Researcher: A tyrosine on a strand, with arginines and methionines around it, marks this site on translation initiation factor IF-1.

The target sequence is: MKLAKEEAIEVEGVILEALPNAMFRVELETGHVILAYVSGKMRMNFIKIVPGDRVKVELSPYDLTRGRIIYRMK

The starting 71-residue minibinder is: SSPEEERYEALDPAMGEYMDAYVKVESSPNPSEADLARLRRLTRRVLELLGDAEDAREFREYLRRFLARNQ

The two are predicted to dock like this:
Amino acid sequence: MKLAKEEAIEVEGVILEALPNAMFRVELETGHVILAYVSGKMRMNFIKIVPGDRVKVELSPYDLTRGRIIYRMK
Amino acid sequence: SSPEEERYEALDPAMGEYMDAYVKVESSPNPSEADLARLRRLTRRVLELLGDAEDAREFREYLRRFLARNQ
């Protein structure tokens, strides 16, 4: 059994582009652009994401240019 | 938890692995056969987990086209 990371890095960003493979380019508050996929929880709740939406992203601790979108801001 | 919830929970780590394999191939001018094989395998795994979910029709079609082109 793998031990889970105790704390993930969460940052805010804006969706720039939706890609056909269900990935998104997200511009973080730092100005960096990353690649992200939508969390299973958001998919289960049918939350749609479009360019311009503000989101919260959980960054990979192994590569800060990749992440998981976990929340769509109001 | 319901079977649908379990499927979406399994999809999360599969999408992460798929994204890693996708980036590895996309970022390389000459992807290795091992990298391509991993991407194909993960593509099939994601496609399996998506099942016939209505909200994923376009994504399933994209993945199927990818597999057809990279056989």
């Amino acid at each position: 059994m793998k031990l889970a990371k105790e704390e993930a890095i969460e940052v805010e960003g804006v969706i720039l582009e939706a890609l056909p493979n269900a990935m998104f380019r997200v511009e973080l508050e730092t100005g960096h652009v990353i690649l992200a996929y939508v969390s299973g929880k958001m998919r289960m709740n049918f939350i749609k994401i479009v360019p311009g939406d503000r989101v919260k992203v959980e960054l990979s601790p192994y590569d800060l240019t990749r992440g998981r979108i976990i929340y769509r801001m109001k | 938890s319901s079977p649908e919830e379990e499927r979406y929970e399994a999809l999360d780590p599969a999408m992460g692995e798929y994204m890693d394999a996708y980036v590895k191939v996309e970022s390389s001018p000459n992807p290795s056969e091992a990298d391509l094989a991993r991407l194909r395998r993960l593509t099939r795994r994601v496609l399996e987990l998506l099942g016939d979910a209505e909200d994923a029709r376009e994504f399933r079609e994209y993945l199927r086209r990818f597999l057809a082109r990279n056989q």

How do they meet?

Modeller: The structures and binding outcomes here are computed estimates, with none measured. That tyrosine is target Tyr37, and the binder's first helix lies across it. Binder Asp12 hydrogen-bonds to target Tyr37 and Gly40 and forms a salt bridge with Arg68. Binder Met19 rests among target Met23, Leu35, Ala36, Tyr37 and Arg66, while binder Tyr8 covers target Gly40, Arg43 and Met44. The third helix meets target Pro20, Asn21 and Ala22.

Researcher: What does D20Y/D55V do?

Modeller: This candidate is predicted to bind much more weakly. Binder Tyr20 still touches target Arg66 but lacks the aspartate's salt bridge, and Val55, in a binder loop, keeps the contact with target Phe46. Removing two negative charges beside a basic surface may be the cost.

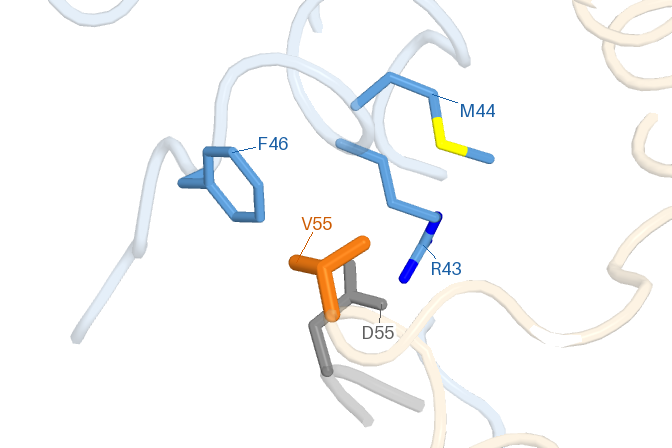
D55V beside target Arg43, Met44 and Phe46, with the old side chain gray, the new one orange and target residues blue. Only one of the repeated predictions is pictured each time, with dashes for its possible hydrogen bonds; the description keeps to bonds found in a majority of the models.

Researcher: And D55A/Y62F?

Modeller: It is expected to reduce affinity sharply. Binder Ala55 loses target Phe46 and only grazes Arg43, while binder Phe62 meets target Pro20 and Asn21 as the tyrosine does. Either the lost aspartate or the lost hydroxyl could matter.

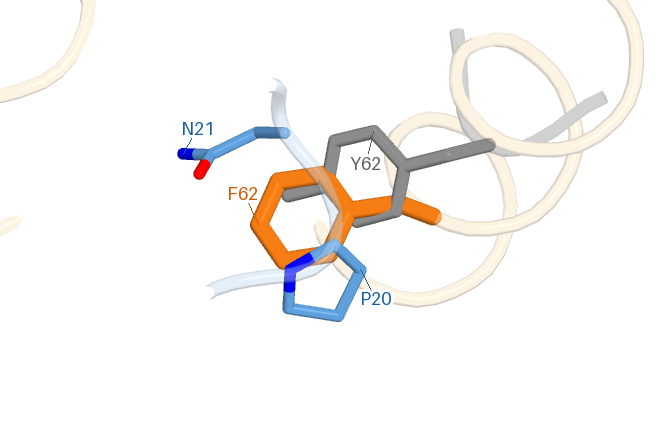
Y62F beside target Pro20 and Asn21.

Researcher: How does D20N/F59E fare?

Modeller: It is predicted to bind more tightly and becomes the parent sequence. Binder Glu59, on the third helix, gives up target Asn21, keeps Ala22 and gains a salt bridge with Arg43. Binder Asn20 holds target Arg66 by a hydrogen bond instead of a salt bridge. Binder Tyr18 gains a hydrogen bond to target Asn21, though binder Asp55 slips from Phe46. The new charge pair plausibly helps, but the mutations arrive together.

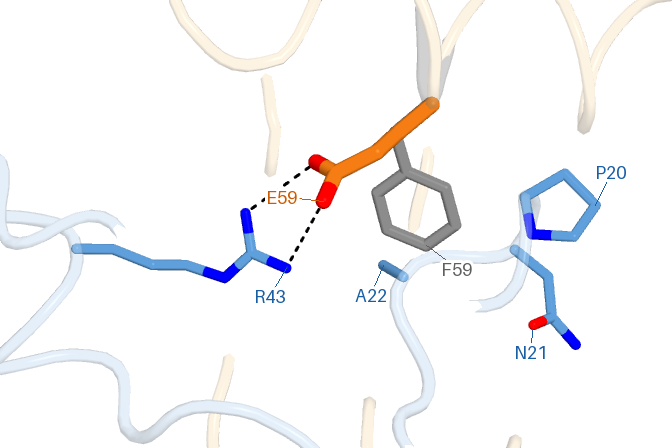
F59E with target Pro20, Asn21, Ala22 and Arg43.

Researcher: What about Y18F/L63F?

Modeller: That makes a much poorer predicted binder. Without its hydroxyl, binder residue 18 cannot hydrogen-bond to target Asn21, and it also loses Met23. Binder Phe63 sits closer against Asn21 than the leucine does, but that target amide may prefer a polar partner.

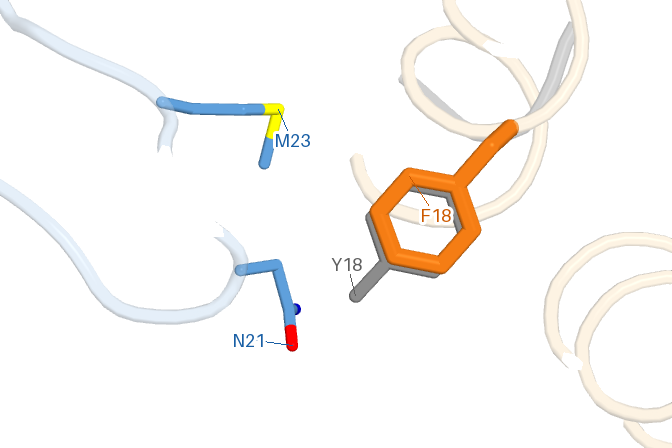
Y18F beside target Asn21 and Met23.

Researcher: What happens with D12K/M19D?

Modeller: The pair is predicted to be severely damaging. No reliable arrangement of the complex emerges, so I can only infer from the old contacts. Lysine would put a positive charge by target Arg68, and aspartate would push a charge against hydrophobic target Met23 and Leu35.

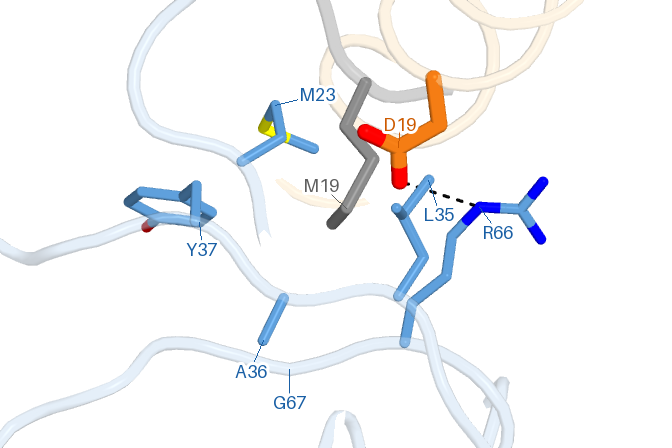
M19D with target Met23, Leu35, Ala36, Tyr37 and Arg66.

Researcher: And Y8V/D55K?

Modeller: Weaker binding is predicted. Binder Val8 keeps target Gly40 and Met44 but falls short of Arg43, which the tyrosine reaches. Binder Lys55 restores contact with target Phe46, yet the smaller side chain at 8 or the added positive charge may outweigh that.

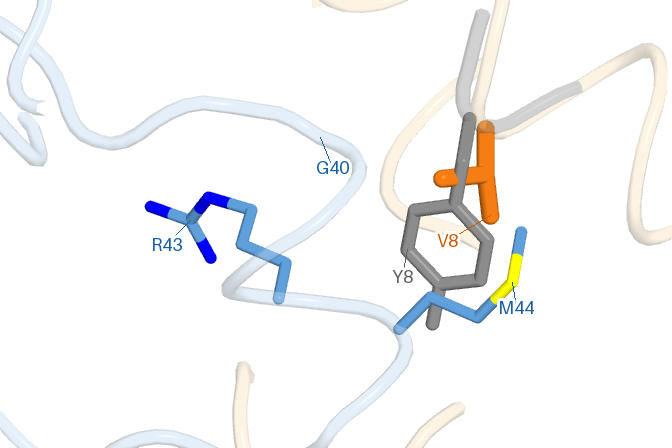
Y8V beside target Gly40, Arg43 and Met44.

Researcher: What comes of L50K/E59L?

Modeller: It is expected to hurt badly, and the binder cannot be placed with confidence. Leu59 cannot form the salt bridge to target Arg43, and Lys50 brings a positive charge where the second helix skims that same arginine. Both changes plausibly spoil the charge match.

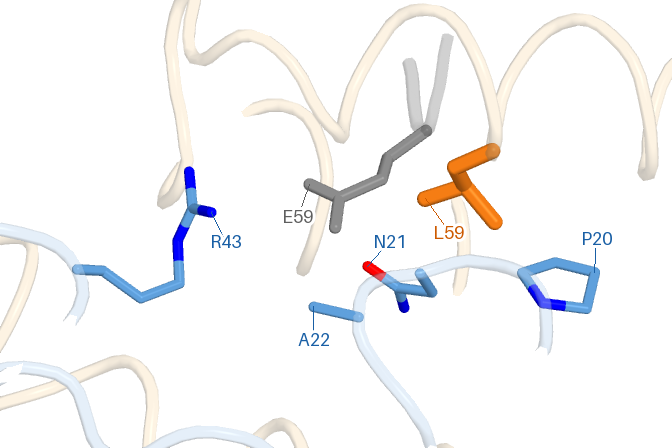
E59L with target Pro20, Asn21, Ala22 and Arg43.

Researcher: How about Y22N/L50E?

Modeller: This candidate is a poorer predicted binder. Binder Glu50 gains a salt bridge with target Arg43, which binder Leu11 now touches too. However, binder Asn22 loses the tyrosine's contact with target Leu35 and merely brushes Asn21. That hydrophobic contact may be worth more than a second acid at Arg43.

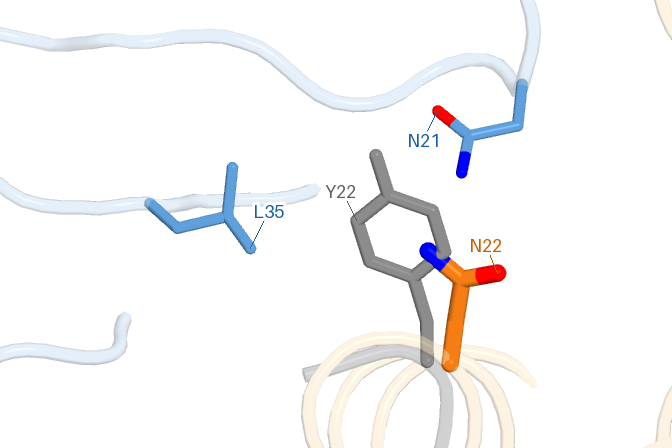
Y22N with target Asn21 and Leu35.

Researcher: And M15F/L50E?

Modeller: It is expected to reduce affinity. Binder Glu50 again pairs with target Arg43, and binder Phe15 lies against target Tyr37 as the methionine does. The contacts don't explain the loss, although both candidates carrying L50E fall behind, so the glutamate itself may have a cost.

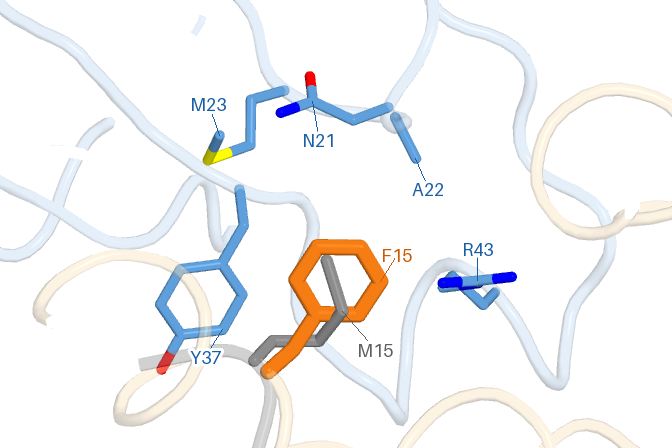
M15F among target Asn21, Met23, Tyr37 and Arg43.

Researcher: What does M15Q/M19L do?

Modeller: It is expected to enhance affinity, and both mutations join the parent sequence. Binder Gln15 stays against target Tyr37, while binder Leu19 releases that ring and keeps Met23, Leu35, Ala36 and Arg66. Binder Asp12 adds a hydrogen bond to target Tyr37 and closer contact with Gly40, and binder Leu11 meets target Arg43. The helix may sit more snugly, though neither mutation can take sole credit.

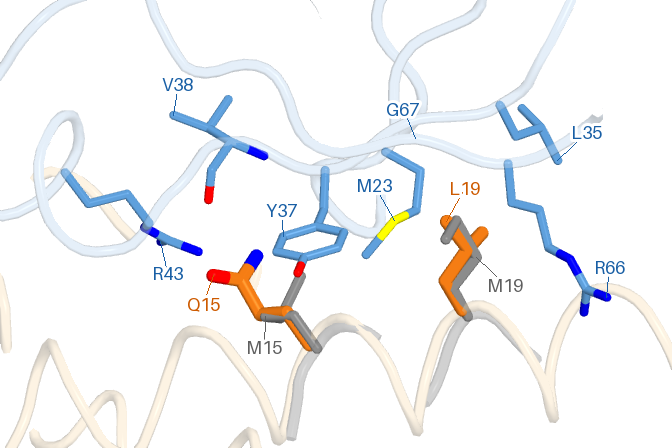
M15Q/M19L with target Met23, Leu35, Tyr37, Arg43 and Arg66.

Researcher: What about E5L/E26R?

Modeller: That candidate is predicted to bind more weakly. Binder Leu5 preserves the contact with target Met44. Binder Glu26 has no steady partner, but an arginine there lies near target Arg25, so repulsion is a reasonable explanation.

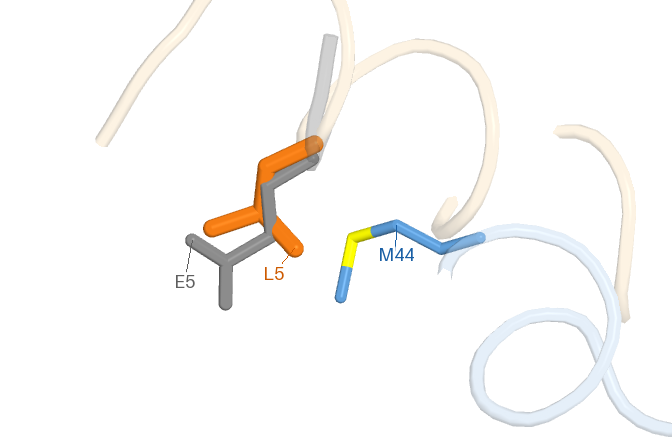
E5L beside target Met44.

Researcher: And L19V/N20D?

Modeller: The pair is expected to hurt. Binder Val19 touches target Met23 and Tyr37 but loses Leu35, Ala36 and Arg66, suggesting that it is too short for the patch. Binder Asp20 regains the salt bridge with target Arg66, while coming close to the like charge of target Asp63.

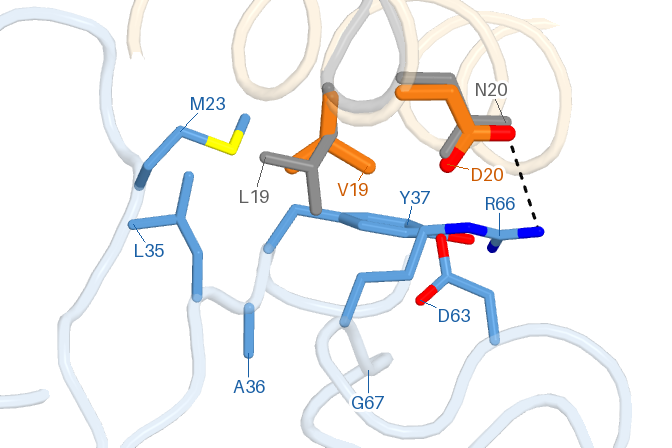
L19V/N20D among target Met23, Leu35, Tyr37, Asp63 and Arg66.

Researcher: How does E6R/N20D compare?

Modeller: Predicted binding is essentially unchanged, so the parent sequence stays. Binder position 6 has no lasting target contact either way, and Asp20 swaps a hydrogen bond to target Arg66 for a salt bridge. If asparagine and aspartate are about equivalent here, L19V probably explains the previous loss, and F59E the gain from D20N/F59E.

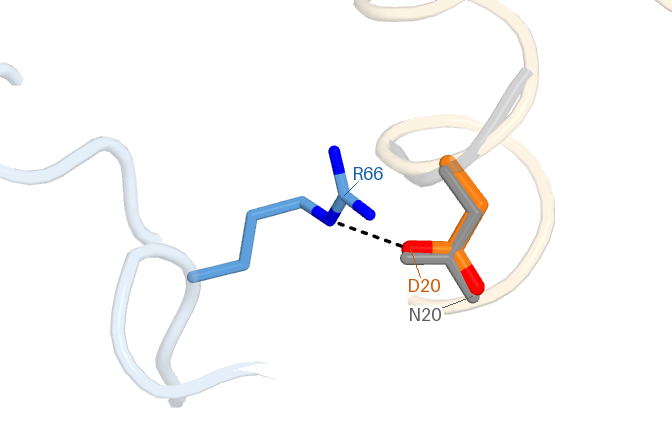
N20D beside target Arg66.

Researcher: What happens with Y8A/D12L?

Modeller: Far weaker binding is predicted, with no trustworthy placement of the binder. Leucine cannot reproduce the aspartate's side-chain hydrogen bonding or its salt bridge to target Arg68, and alanine removes the ring covering the target helix. Either loss could be serious.

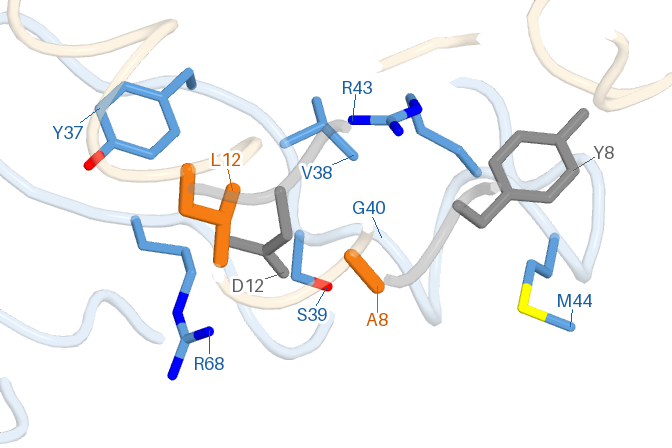
Y8A/D12L with target Tyr37, Gly40, Arg43, Met44 and Arg68.

Researcher: And Q15W/L19A?

Modeller: It is a far poorer predicted binder. Binder Ala19 retains target Met23 and Arg66 but loses Leu35 and Ala36. Binder Trp15 adds target Ala22 to its Tyr37 contact, yet binder Leu11, Asp12 and Val23 all shed contacts. A bulky ring beside an underfilled patch may unsettle the helix.

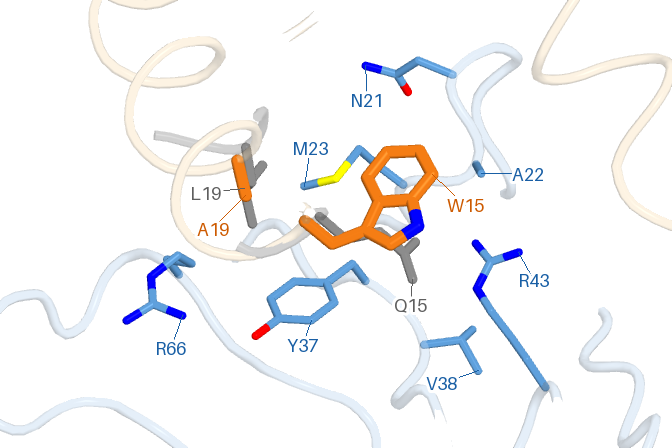
Q15W/L19A among target Ala22, Met23, Tyr37 and Arg66.

Researcher: What does Y8G/E59D give?

Modeller: Reduced affinity is expected. Binder Gly8 hardly reaches the target helix, binder Glu5 loses target Met44, and binder Asp12 loses a hydrogen bond to target Tyr37. Binder Asp59 keeps the Arg43 salt bridge and, along with Gln15, gains hydrogen bonding to target Asn21. Those gains apparently cannot offset the missing ring or glycine's tendency to loosen helices.

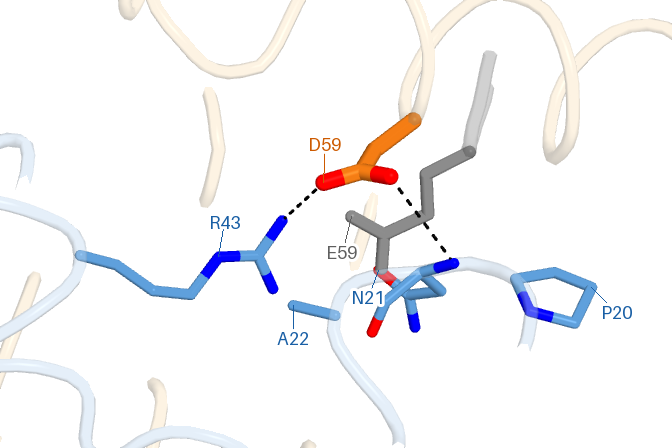
E59D with target Pro20, Asn21, Ala22 and Arg43.

Researcher: How about Y8L/L50P?

Modeller: It is predicted to be very damaging, and the bound arrangement is uncertain. Proline may disrupt the binder's second helix, while leucine may cover target Gly40, Arg43 and Met44 less well than tyrosine. Their effects cannot be separated.

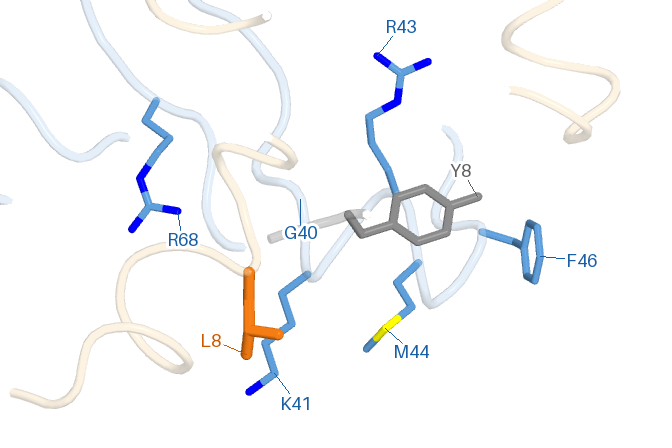
Y8L, laid onto the parent sequence's pose, with target Gly40, Arg43, Met44 and Phe46.

Researcher: Which design comes out best overall?

Modeller: The one carrying M15Q/M19L/D20N/F59E, which has a confidently modelled interface and is predicted to bind far more tightly than the start.

Its sequence is: SSPEEERYEALDPAQGEYLNAYVKVESSPNPSEADLARLRRLTRRVLELLGDAEDAREEREYLRRFLARNQ

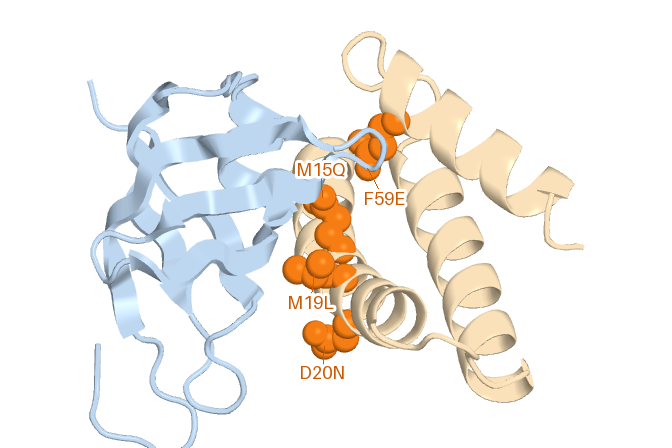
The whole final complex, with the target pale blue, the binder pale orange and side chains that differ from the start as orange spheres.

Researcher: So what does this target want from a binder?

Modeller: The predictions favor a helix across target Tyr37, with an aspartate at binder position 12 bonding to target Tyr37, Gly40 and Arg68. On one side, binder Tyr8 covers the target helix. On the other, binder Leu19 fills the patch at target Met23, Leu35 and Ala36, with Gln15 alongside. They also favor polar partners around the edge: binder Tyr18 for target Asn21, asparagine or aspartate at binder position 20 for target Arg66, and binder Glu59 for target Arg43.

Because the mutations come in pairs, these individual preferences are inferences. The predictions argue against small side chains at binder positions 8 and 19, aromatic ones at 15, replacing Asp12, proline within a helix, and positive charges near the target's arginines. An extra salt bridge is not enough by itself, as binder Glu50 shows: the favored design matches the target's charges while keeping its hydrophobic patches covered.